The site on this LytTR family DNA-binding domain-containing protein from Paeniclostridium sordellii poses a mixed chemical problem. Its strands and helices present hydrophobic side chains right beside positively charged arginine and lysine, so a binder has to cover an oily surface while accommodating the charges around it. The binder here is a nanobody (VHH). All structures and binding effects below come from computation, and none has been measured at the bench.

Target sequence: MRKVKDKKTKYILGKKDKKIYILDINEVYIFYSENQKVFVETNECKYEVEERLYEIEENLKSTSFVRVSKFAVVNMKKVRNIDMHFNGNLTMNLINNKKENISRRYISKIKDYLNNGGF

Starting nanobody: QVQLQESGGGLVQAGGSLRLSCAVSGSGFDPLILDWYRQAPGKQRELVASLFAGLIPLYADSVKGRFTITRDNAKNTVYLQMNSLKPEDTAVYYCHALVSSLSDPDNPYDYWGQGTQVTVSS

In silico complex, binder last:
Amino acid sequence: MRKVKDKKTKYILGKKDKKIYILDINEVYIFYSENQKVFVETNECKYEVEERLYEIEENLKSTSFVRVSKFAVVNMKKVRNIDMHFNGNLTMNLINNKKENISRRYISKIKDYLNNGGF
Amino acid sequence: QVQLQESGGGLVQAGGSLRLSCAVSGSGFDPLILDWYRQAPGKQRELVASLFAGLIPLYADSVKGRFTITRDNAKNTVYLQMNSLKPEDTAVYYCHALVSSLSDPDNPYDYWGQGTQVTVSS
């Protein structure tokens, strides 16, 4: 995967119906793994990506994308809020109403983003 | 090596207020989460308030608008201000911290205080 380091534009290649799409990272909500495959979602569109989540995390280092669980890298600019559950579990609610659980081993990455990335 | 010590519990009449304190001692304290839990007799322990990422306050619905969690970094202390107390707030309140592990970043450590009793009389 080749990315442009211009802060205005970064792109990700997504696959759908045997076609390759060039996706603007600013329109991406989430990358997630499901059934040994990795998907990316834009506003109501889903594509498969060739990268593993750890590669996506590394390639999007220093952006608004943060690994929040074993299964997901989330665009923090697309997060509405975080719900706290009775038992201490945390759920990240995205602007498009998608929900993603936050794993305790990944909280430090969210903390690092909040301390350095958007303020 | 990190220790948590609660204080400020006691007996209070309904409608009253209390402030719980959790003093943190030990070196290298950089919390990922700072919480207050509570446990009433015969019930499961429940999360009451949290400082997520050490910064963002989150509350259980049952206490929202009545309780406030804060932190004083200079005193290394976490507070729970409890206003408009109700008999159903009667419980042992526990301070909890989730702290980063430098040797095993995938397995942060849990630290618990001993608890402080809050009793709200009608």
């Amino acid at each position: 995967m080749r990315k442009v380091k211009d802060k205005k534009t970064k792109y990700i290649l997504g696959k759908k119906d045997k076609k390759i799409y060039i996706l603007d990272i600013n329109e991406v909500y989430i990358f997630y793994s499901e059934n040994q495959k990795v998907f990316v979602e834009t506003n109501e569109c889903k594509y498969e990506v060739e990268e593993r989540l750890y590669e996506i995390e590394e390639n999007l280092k220093s952006t608004s994308f943060v690994r929040v669980s074993k299964f997901a890298v989330v665009n923090m600019k697309k997060v509405r809020n975080i719900d706290m559950h009775f038992n201490g579990n945390l759920t990240m609610n995205l602007i498009n109403n998608k929900k993603e659980n936050i794993s305790r081993r990944y909280i430090s990455k969210i903390k690092d983003y909040l301390n350095n990335g958007g303020f | 090596q990190v220790q948590l010590q609660e204080s400020g519990g006691g007996l209070v009449q309904a409608g009253g207020s209390l402030r719980l304190s959790c003093a943190v001692s030990g070196s290298g304290f950089d919390p990922l989460i700072l919480d207050w839990y509570r446990q009433a007799p015969g019930k499961q322990r429940e999360l009451v308030a949290s400082l997520f990422a050490g910064l963002i306050p989150l509350y259980a619905d049952s206490v929202k608008g009545r309780f406030t969690i804060t932190r004083d970094n200079a005193k290394n202390t976490v507070y729970l201000q409890m206003n408009s107390l109700k008999p159903e707030d009667t419980a042992v309140y526990y301070c909890h911290a989730l702290v980063s592990s430098l040797s095993d970043p995938d397995n942060p450590y849990d630290y618990w205080g001993q608890g402080t009793q809050v009793t709200v009389s009608s």

Residues are numbered sequentially along each chain, not by an antibody scheme. Mutations are always in the binder, and each variant is compared with its parent, the best design up to that point.

## Variant 1: L32->Y and L98->D

In the starting design, L32 in CDR1 rests against the target's S108, and L98 in CDR3 lies along the target's R104. With both mutated, the variant scores far below the parent and is dropped.

The model cannot place it reliably, so there are no new contacts to read. An aspartate near an arginine looks attractive, but it gives up leucine's hydrophobic surface and is costly to bury. The bulkier tyrosine could equally be at fault.

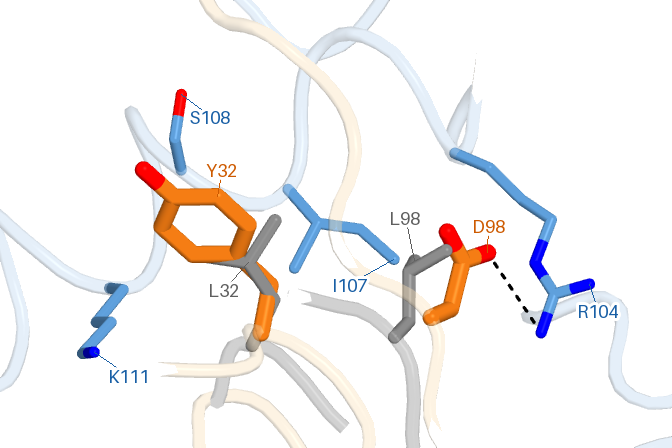
L32->Y and L98->D near the target's R104, I107, S108 and K111, with old side chains in gray, new ones in orange and target residues in blue. In every panel, a dashed line is a polar contact in that particular model; some don't hold up in repeat predictions, and the text doesn't count them.

## Variant 2: A53->D

The methyl group of A53, in CDR2, sits against the target's K111. The predicted effect of an aspartate here is strongly negative, and the parent stays.

No trustworthy complex emerges. Lysine is charged only at the tip of a long hydrocarbon stem, so an acid pressed against it may lose its surrounding water without gaining a salt bridge.

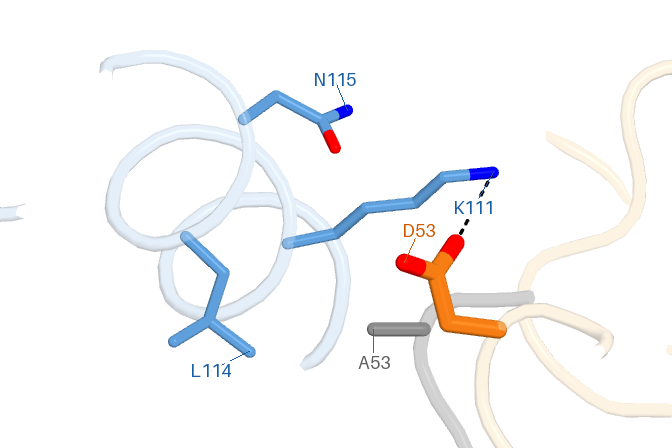
A53->D with the target's K111, L114 and N115.

## Variant 3: I33->L, L98->I and P108->L

I33 in CDR1 contacts the target's I107. In CDR3, L98 leans on the target's R104, and the backbone of P108 hydrogen-bonds to that same arginine. This variant scores above the parent and takes its place.

L33 keeps I107 and also reaches the target's L90, while I98 stays against R104. L108 trades the hydrogen bond for side-chain contact with R104 and R105. Broader hydrophobic coverage, including the arginine stems, is a plausible reason, though no single mutation can be credited.

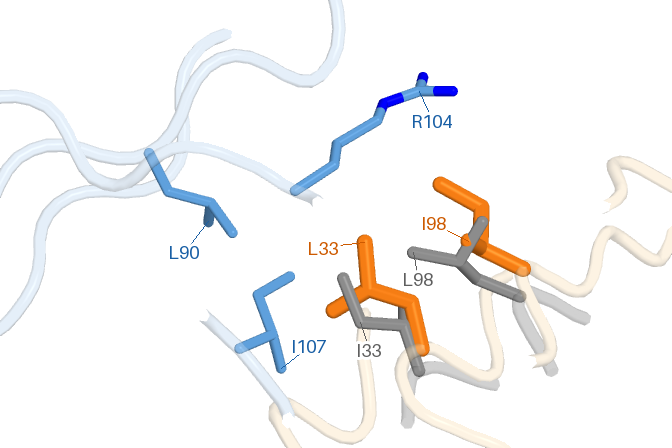
I33->L and L98->I with the target's L90, R104 and I107.

## Variant 4: A53->D

The aspartate is now tried in the new parent, where A53 still touches the target's K111. By the model, the variant is far less likely to bind, and alanine is kept.

Once again the binder has no dependable placement. The same result in two backgrounds suggests that the difficulty is local to position 53.

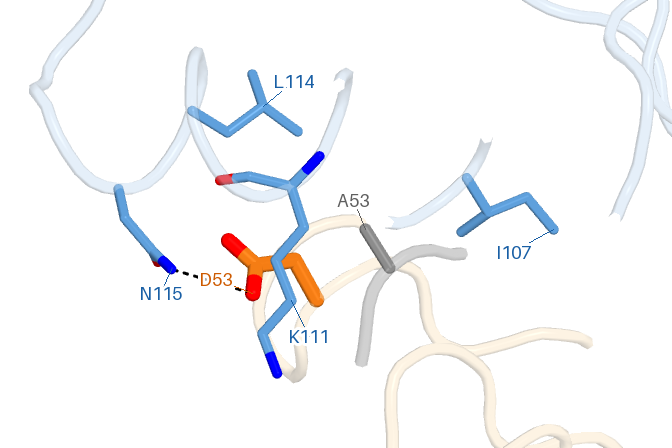
A53->D with the target's I107, K111, L114 and N115.

## Variant 5: S50->T, I56->S and Y59->E

All three positions are in CDR2. S50 and Y59 only graze the target's M84, whereas I56 makes a hydrophobic contact with the target's L114. The combination is far inferior by the score and is set aside.

Its docking is too uncertain to interpret. Serine probably cannot replace isoleucine's cover over L114, but the new branch at 50 or the charge at 59 may also contribute.

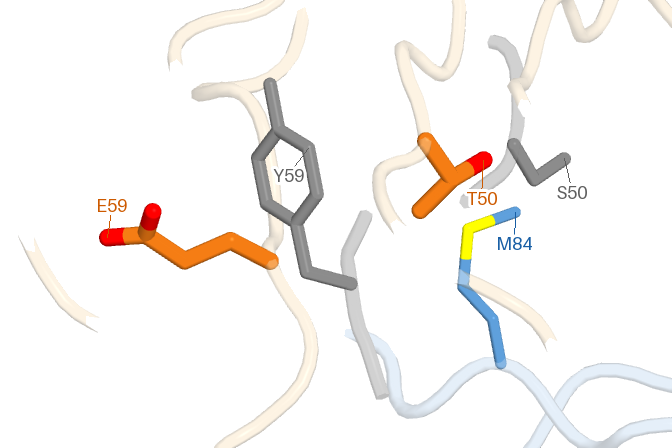
S50->T and Y59->E with the target's M84.

## Variant 6: A53->W

Here the small alanine against the target's K111 becomes the largest aromatic residue. The variant scores far below the parent, which is retained.

The model finds no convincing arrangement for the pair. Tryptophan can lie favorably along a lysine, but only given room. Since both aspartate and tryptophan are larger than alanine, a tight space is the simplest inference covering both.

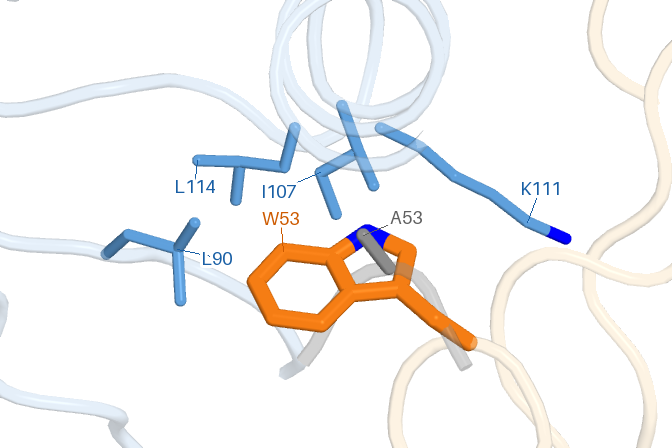
A53->W with the target's L90, I107, K111 and L114.

## Variant 7: L32->T, F52->M and D110->E

L32 contacts the target's I107 and S108. F52, in CDR2, spreads across the target's hydrophobic patch of I82, L90, I102, I107 and I110, and D110 in CDR3 forms a salt bridge with the target's R104. The predicted effect is strongly negative, so none of these mutations is kept.

Without a reliable structure, the cause stays open. Threonine offers less hydrophobic surface, methionine is floppier than a ring, and glutamate carries its charge farther out. Individually modest changes may add up.

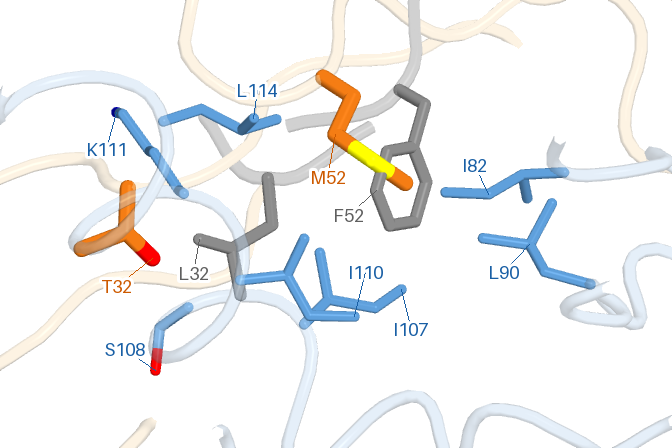
F52->M and L32->T with target residues including I82, L90, I107, S108 and I110.

## Variant 8: F52->L and L55->I

F52 covers that same hydrophobic patch, while L55, also in CDR2, just brushes the target's L114 and N115. The variant is superior by the score and becomes the parent.

L52 touches only L90 and I107, but I55 settles against L114. The binder's L58 gains contact with the target's I82, and its L33 loses L90. The smaller residue at 52 may let CDR2 seat differently, or the isoleucine may supply the gain. Either way, a position can touch less of the target while the design as a whole improves.

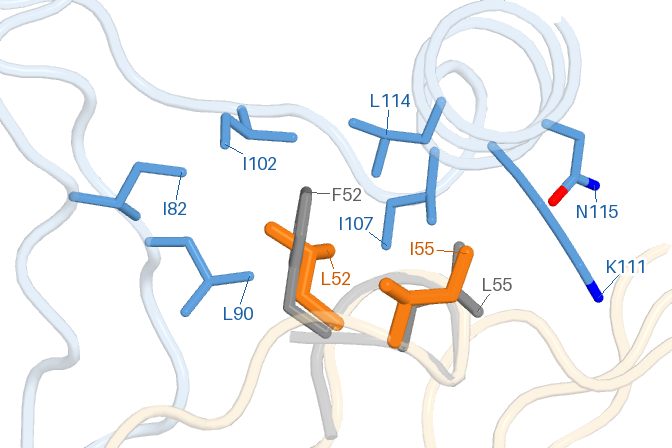
F52->L and L55->I with target residues including I82, L90, I107, L114 and N115.

## Variant 9: L52->F and L108->I

L52 lies against the target's L90 and I107, and L108 against the target's R104 and R105. This variant scores below the parent, so both leucines remain.

F52 regains its broad footprint and the binder's L33 recovers L90, but I108 leaves R104 and only skims R105. Isoleucine branches closer to the backbone and may fit the arginine stems less well. The returning phenylalanine could also be part of the cost.

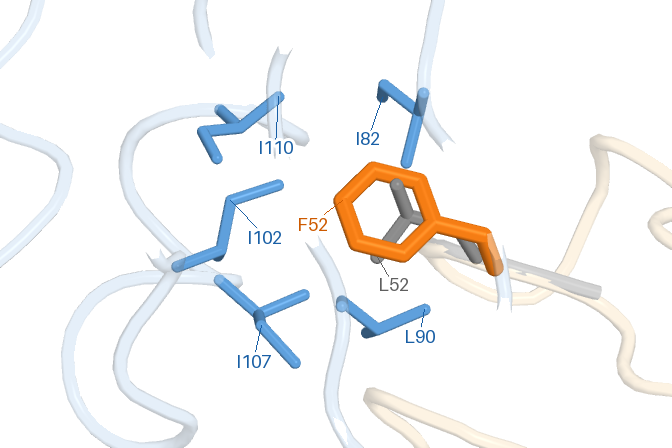
L52->F with the target's I82, L90, I102, I107 and I110.

## Variant 10: S101->D

S101, in CDR3, has no consistent contact with the target. With aspartate there, the variant scores about level with the parent and is not adopted.

D101 likewise finds no partner. Extra negative charge seems to do little for a basic site when it is out of reach of the basic residues.

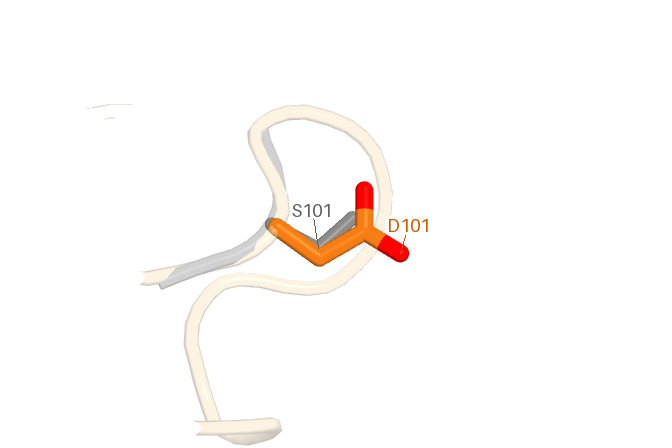
S101->D, with no target residue close enough to be drawn.

## Variant 11: I98->R

I98 lies against the target's R104. By the model, the arginine variant is much less likely to bind, and isoleucine stays.

No credible complex is predicted. A long, positive side chain could both crowd and repel R104. The opposite charge here also fared badly, in variant 1, although alongside another mutation. Both results fit a preference for an uncharged, hydrophobic residue.

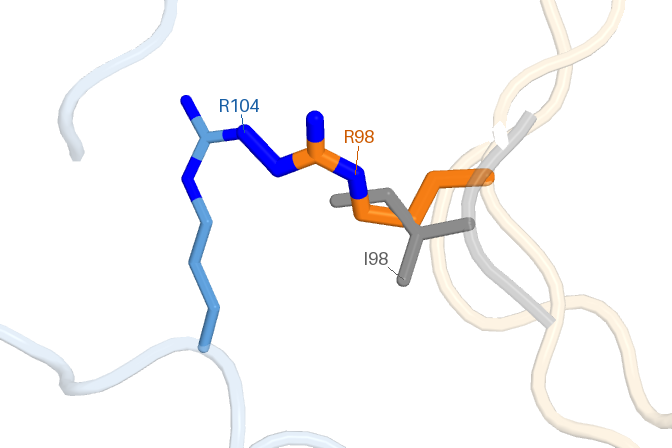
I98->R with the target's R104.

## Variant 12: L52->I, G54->L and L58->I

Within CDR2, L52 contacts the target's L90 and I107, G54 makes no lasting contact, and L58 rests on the target's I82 and M84. The variant is far inferior by the score and is discarded.

The model cannot settle on a binding geometry. All the new residues are hydrophobic, so shape is the likelier problem: moved branch points at 52 and 58, or a leucine where there was no side chain.

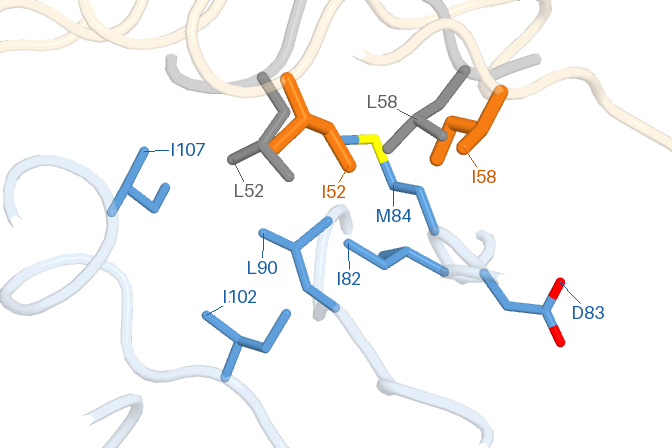
L52->I and L58->I with target residues including I82, M84, L90 and I107.

## Variant 13: D35->Q

D35, at the end of CDR1, does not engage the target in any regular way. The predicted effect of glutamine is positive, and this variant is the new parent.

Q35 does not engage it either, so the contacts do not explain the gain. One possibility is that a neutral amide is easier than a carboxylate to shield from water near the interface.

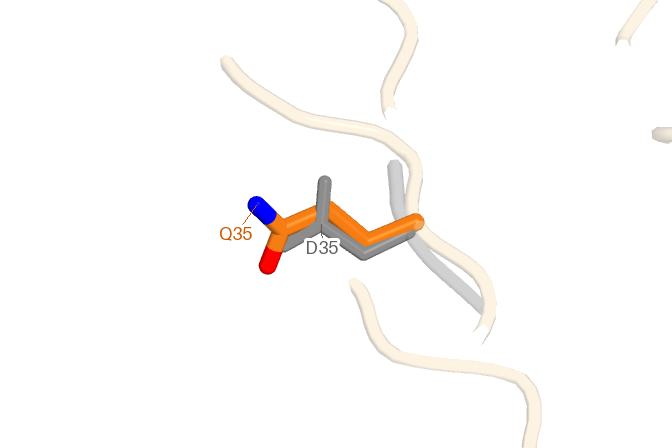
D35->Q, with no target residue near enough to appear.

## Variant 14: L58->Y and D106->Q

L58 sits on the target's I82 and M84, and D106 in CDR3 has a backbone hydrogen bond with the target's R105. The variant scores far below the parent and goes no further.

Y58 moves from I82 to the target's D83 while keeping M84, and Q106 disengages. The binder's L33 swaps I107 for the target's G88, and framework residue L47 loses both M84 and a backbone hydrogen bond to the target's F86. The binder's L32 gains K111 and its Y37 gains F86. Such scattered changes suggest that the whole nanobody has shifted to a poorer fit.

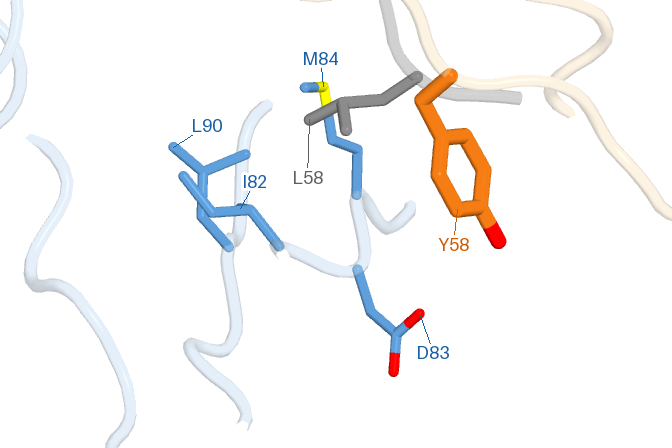
L58->Y with the target's I82, D83, M84 and L90.

## Variant 15: L33->D and D106->E

L33 touches the target's I107, and D106 has its backbone hydrogen bond with the target's R105. By the model, this variant is less likely to bind, so the parent stands.

E106 preserves the hydrogen bond, whereas D33 loses hold of the target. Replacing a hydrophobic partner of I107 with a charge is the likelier cause, though it is not tested alone.

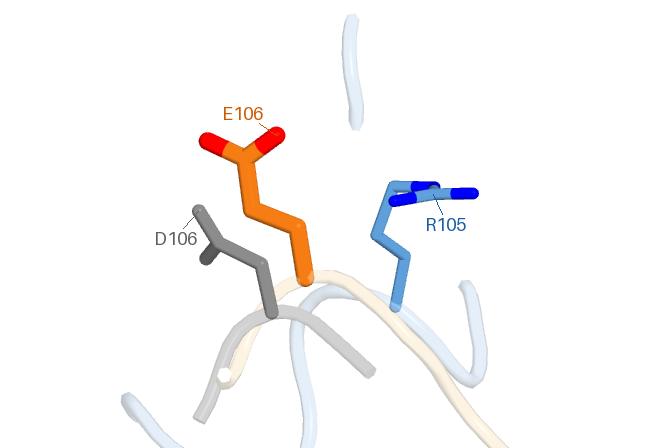
D106->E with the target's R105.

## Variant 16: D30->E, L58->D and L108->Y

D30, in CDR1, forms a salt bridge with the target's K111. L58 covers the target's I82 and M84, and L108 the target's R104 and R105. The predicted effect is strongly negative, and the parent is unchanged.

E30 keeps the salt bridge, and Y108 keeps both arginines while adding hydrogen bonds to R105 and the target's S108. D58 hydrogen-bonds to the backbone of M84, but loses I82 and sits near the like charge of the target's D83. As in variant 14, the binder's L33 leaves I107 and its L47 leaves M84 and F86. Both variants replace L58, which suggests that this leucine helps set the binder's position.

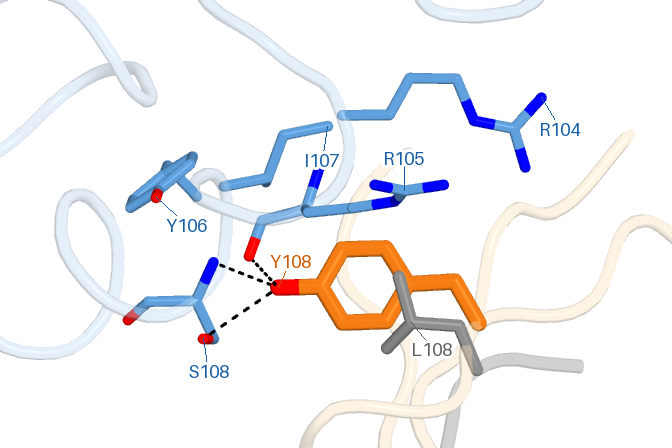
L108->Y with the target's R104, R105, Y106, I107 and S108.

## Variant 17: G54->V

G54, in CDR2, has no side chain and no persistent contact with the target. The valine variant scores above the parent and is carried forward.

V54 only lightly touches the target's K111, and the backbone hydrogen bonds from the binder's L47 to F86 and its D106 to R105 disappear. The contacts therefore explain little, though valine may stiffen the loop. Leucine here accompanied a large drop in variant 12, but it is bigger and came with other mutations.

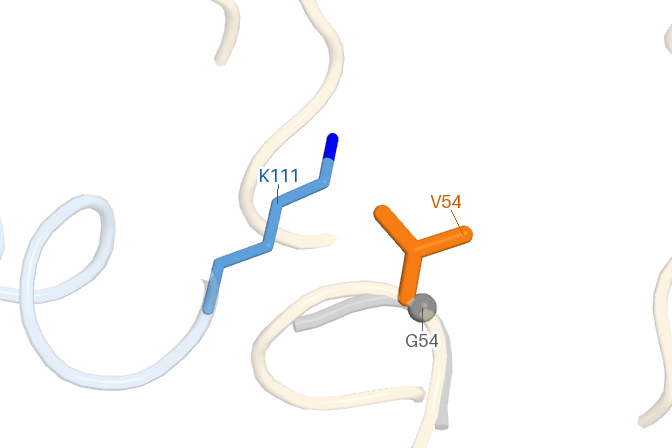
G54->V with the target's K111.

## What this target wants

The best design is variant 17, which scores far above the start and has a confidently predicted interface. It carries I33->L, D35->Q, F52->L, G54->V, L55->I, L98->I and P108->L.

Final sequence: QVQLQESGGGLVQAGGSLRLSCAVSGSGFDPLLLQWYRQAPGKQRELVASLLAVIIPLYADSVKGRFTITRDNAKNTVYLQMNSLKPEDTAVYYCHAIVSSLSDPDNLYDYWGQGTQVTVSS

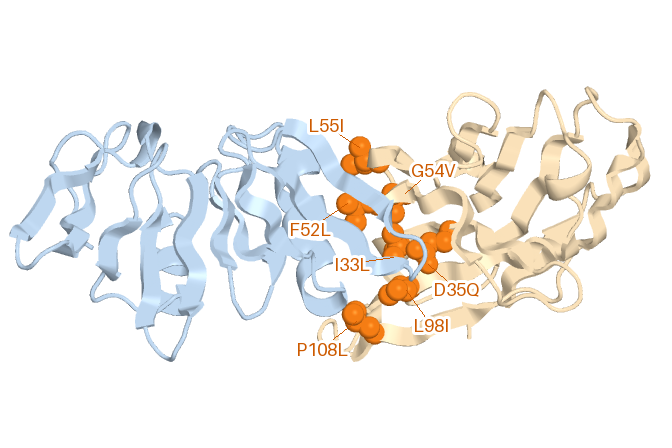
The final complex, with the target in pale blue, the binder in pale orange and side chains that differ from the start as orange spheres.

The predictions favor medium-sized aliphatic side chains over the target's hydrophobic surface. The binder's L32, L33 and L52 gather around the target's I107, with L52 also reaching L90. Its L47 and L58 cover M84, with L58 extending to I82, and its I55 and I56 meet L114.

The target's basic residues are best treated as both charges and stems. The binder's D30 and D110 form salt bridges with K111 and R104, and its P31 backbone hydrogen-bonds to K111. Meanwhile, its A53 lies against K111, I98 against R104, and L108 against R104 and R105. The model also prefers glutamine to aspartate at binder position 35, and valine to glycine at 54.

The clearest things to avoid, by these predictions, are charge or bulk at binder position 53 and arginine at 98. Combined mutations also argue, less firmly, against acids at 33, 58 and 98, tyrosine at 58 and serine at 56. Having a lysine or arginine nearby is not reason enough to replace a fitted hydrophobic side chain with an acid.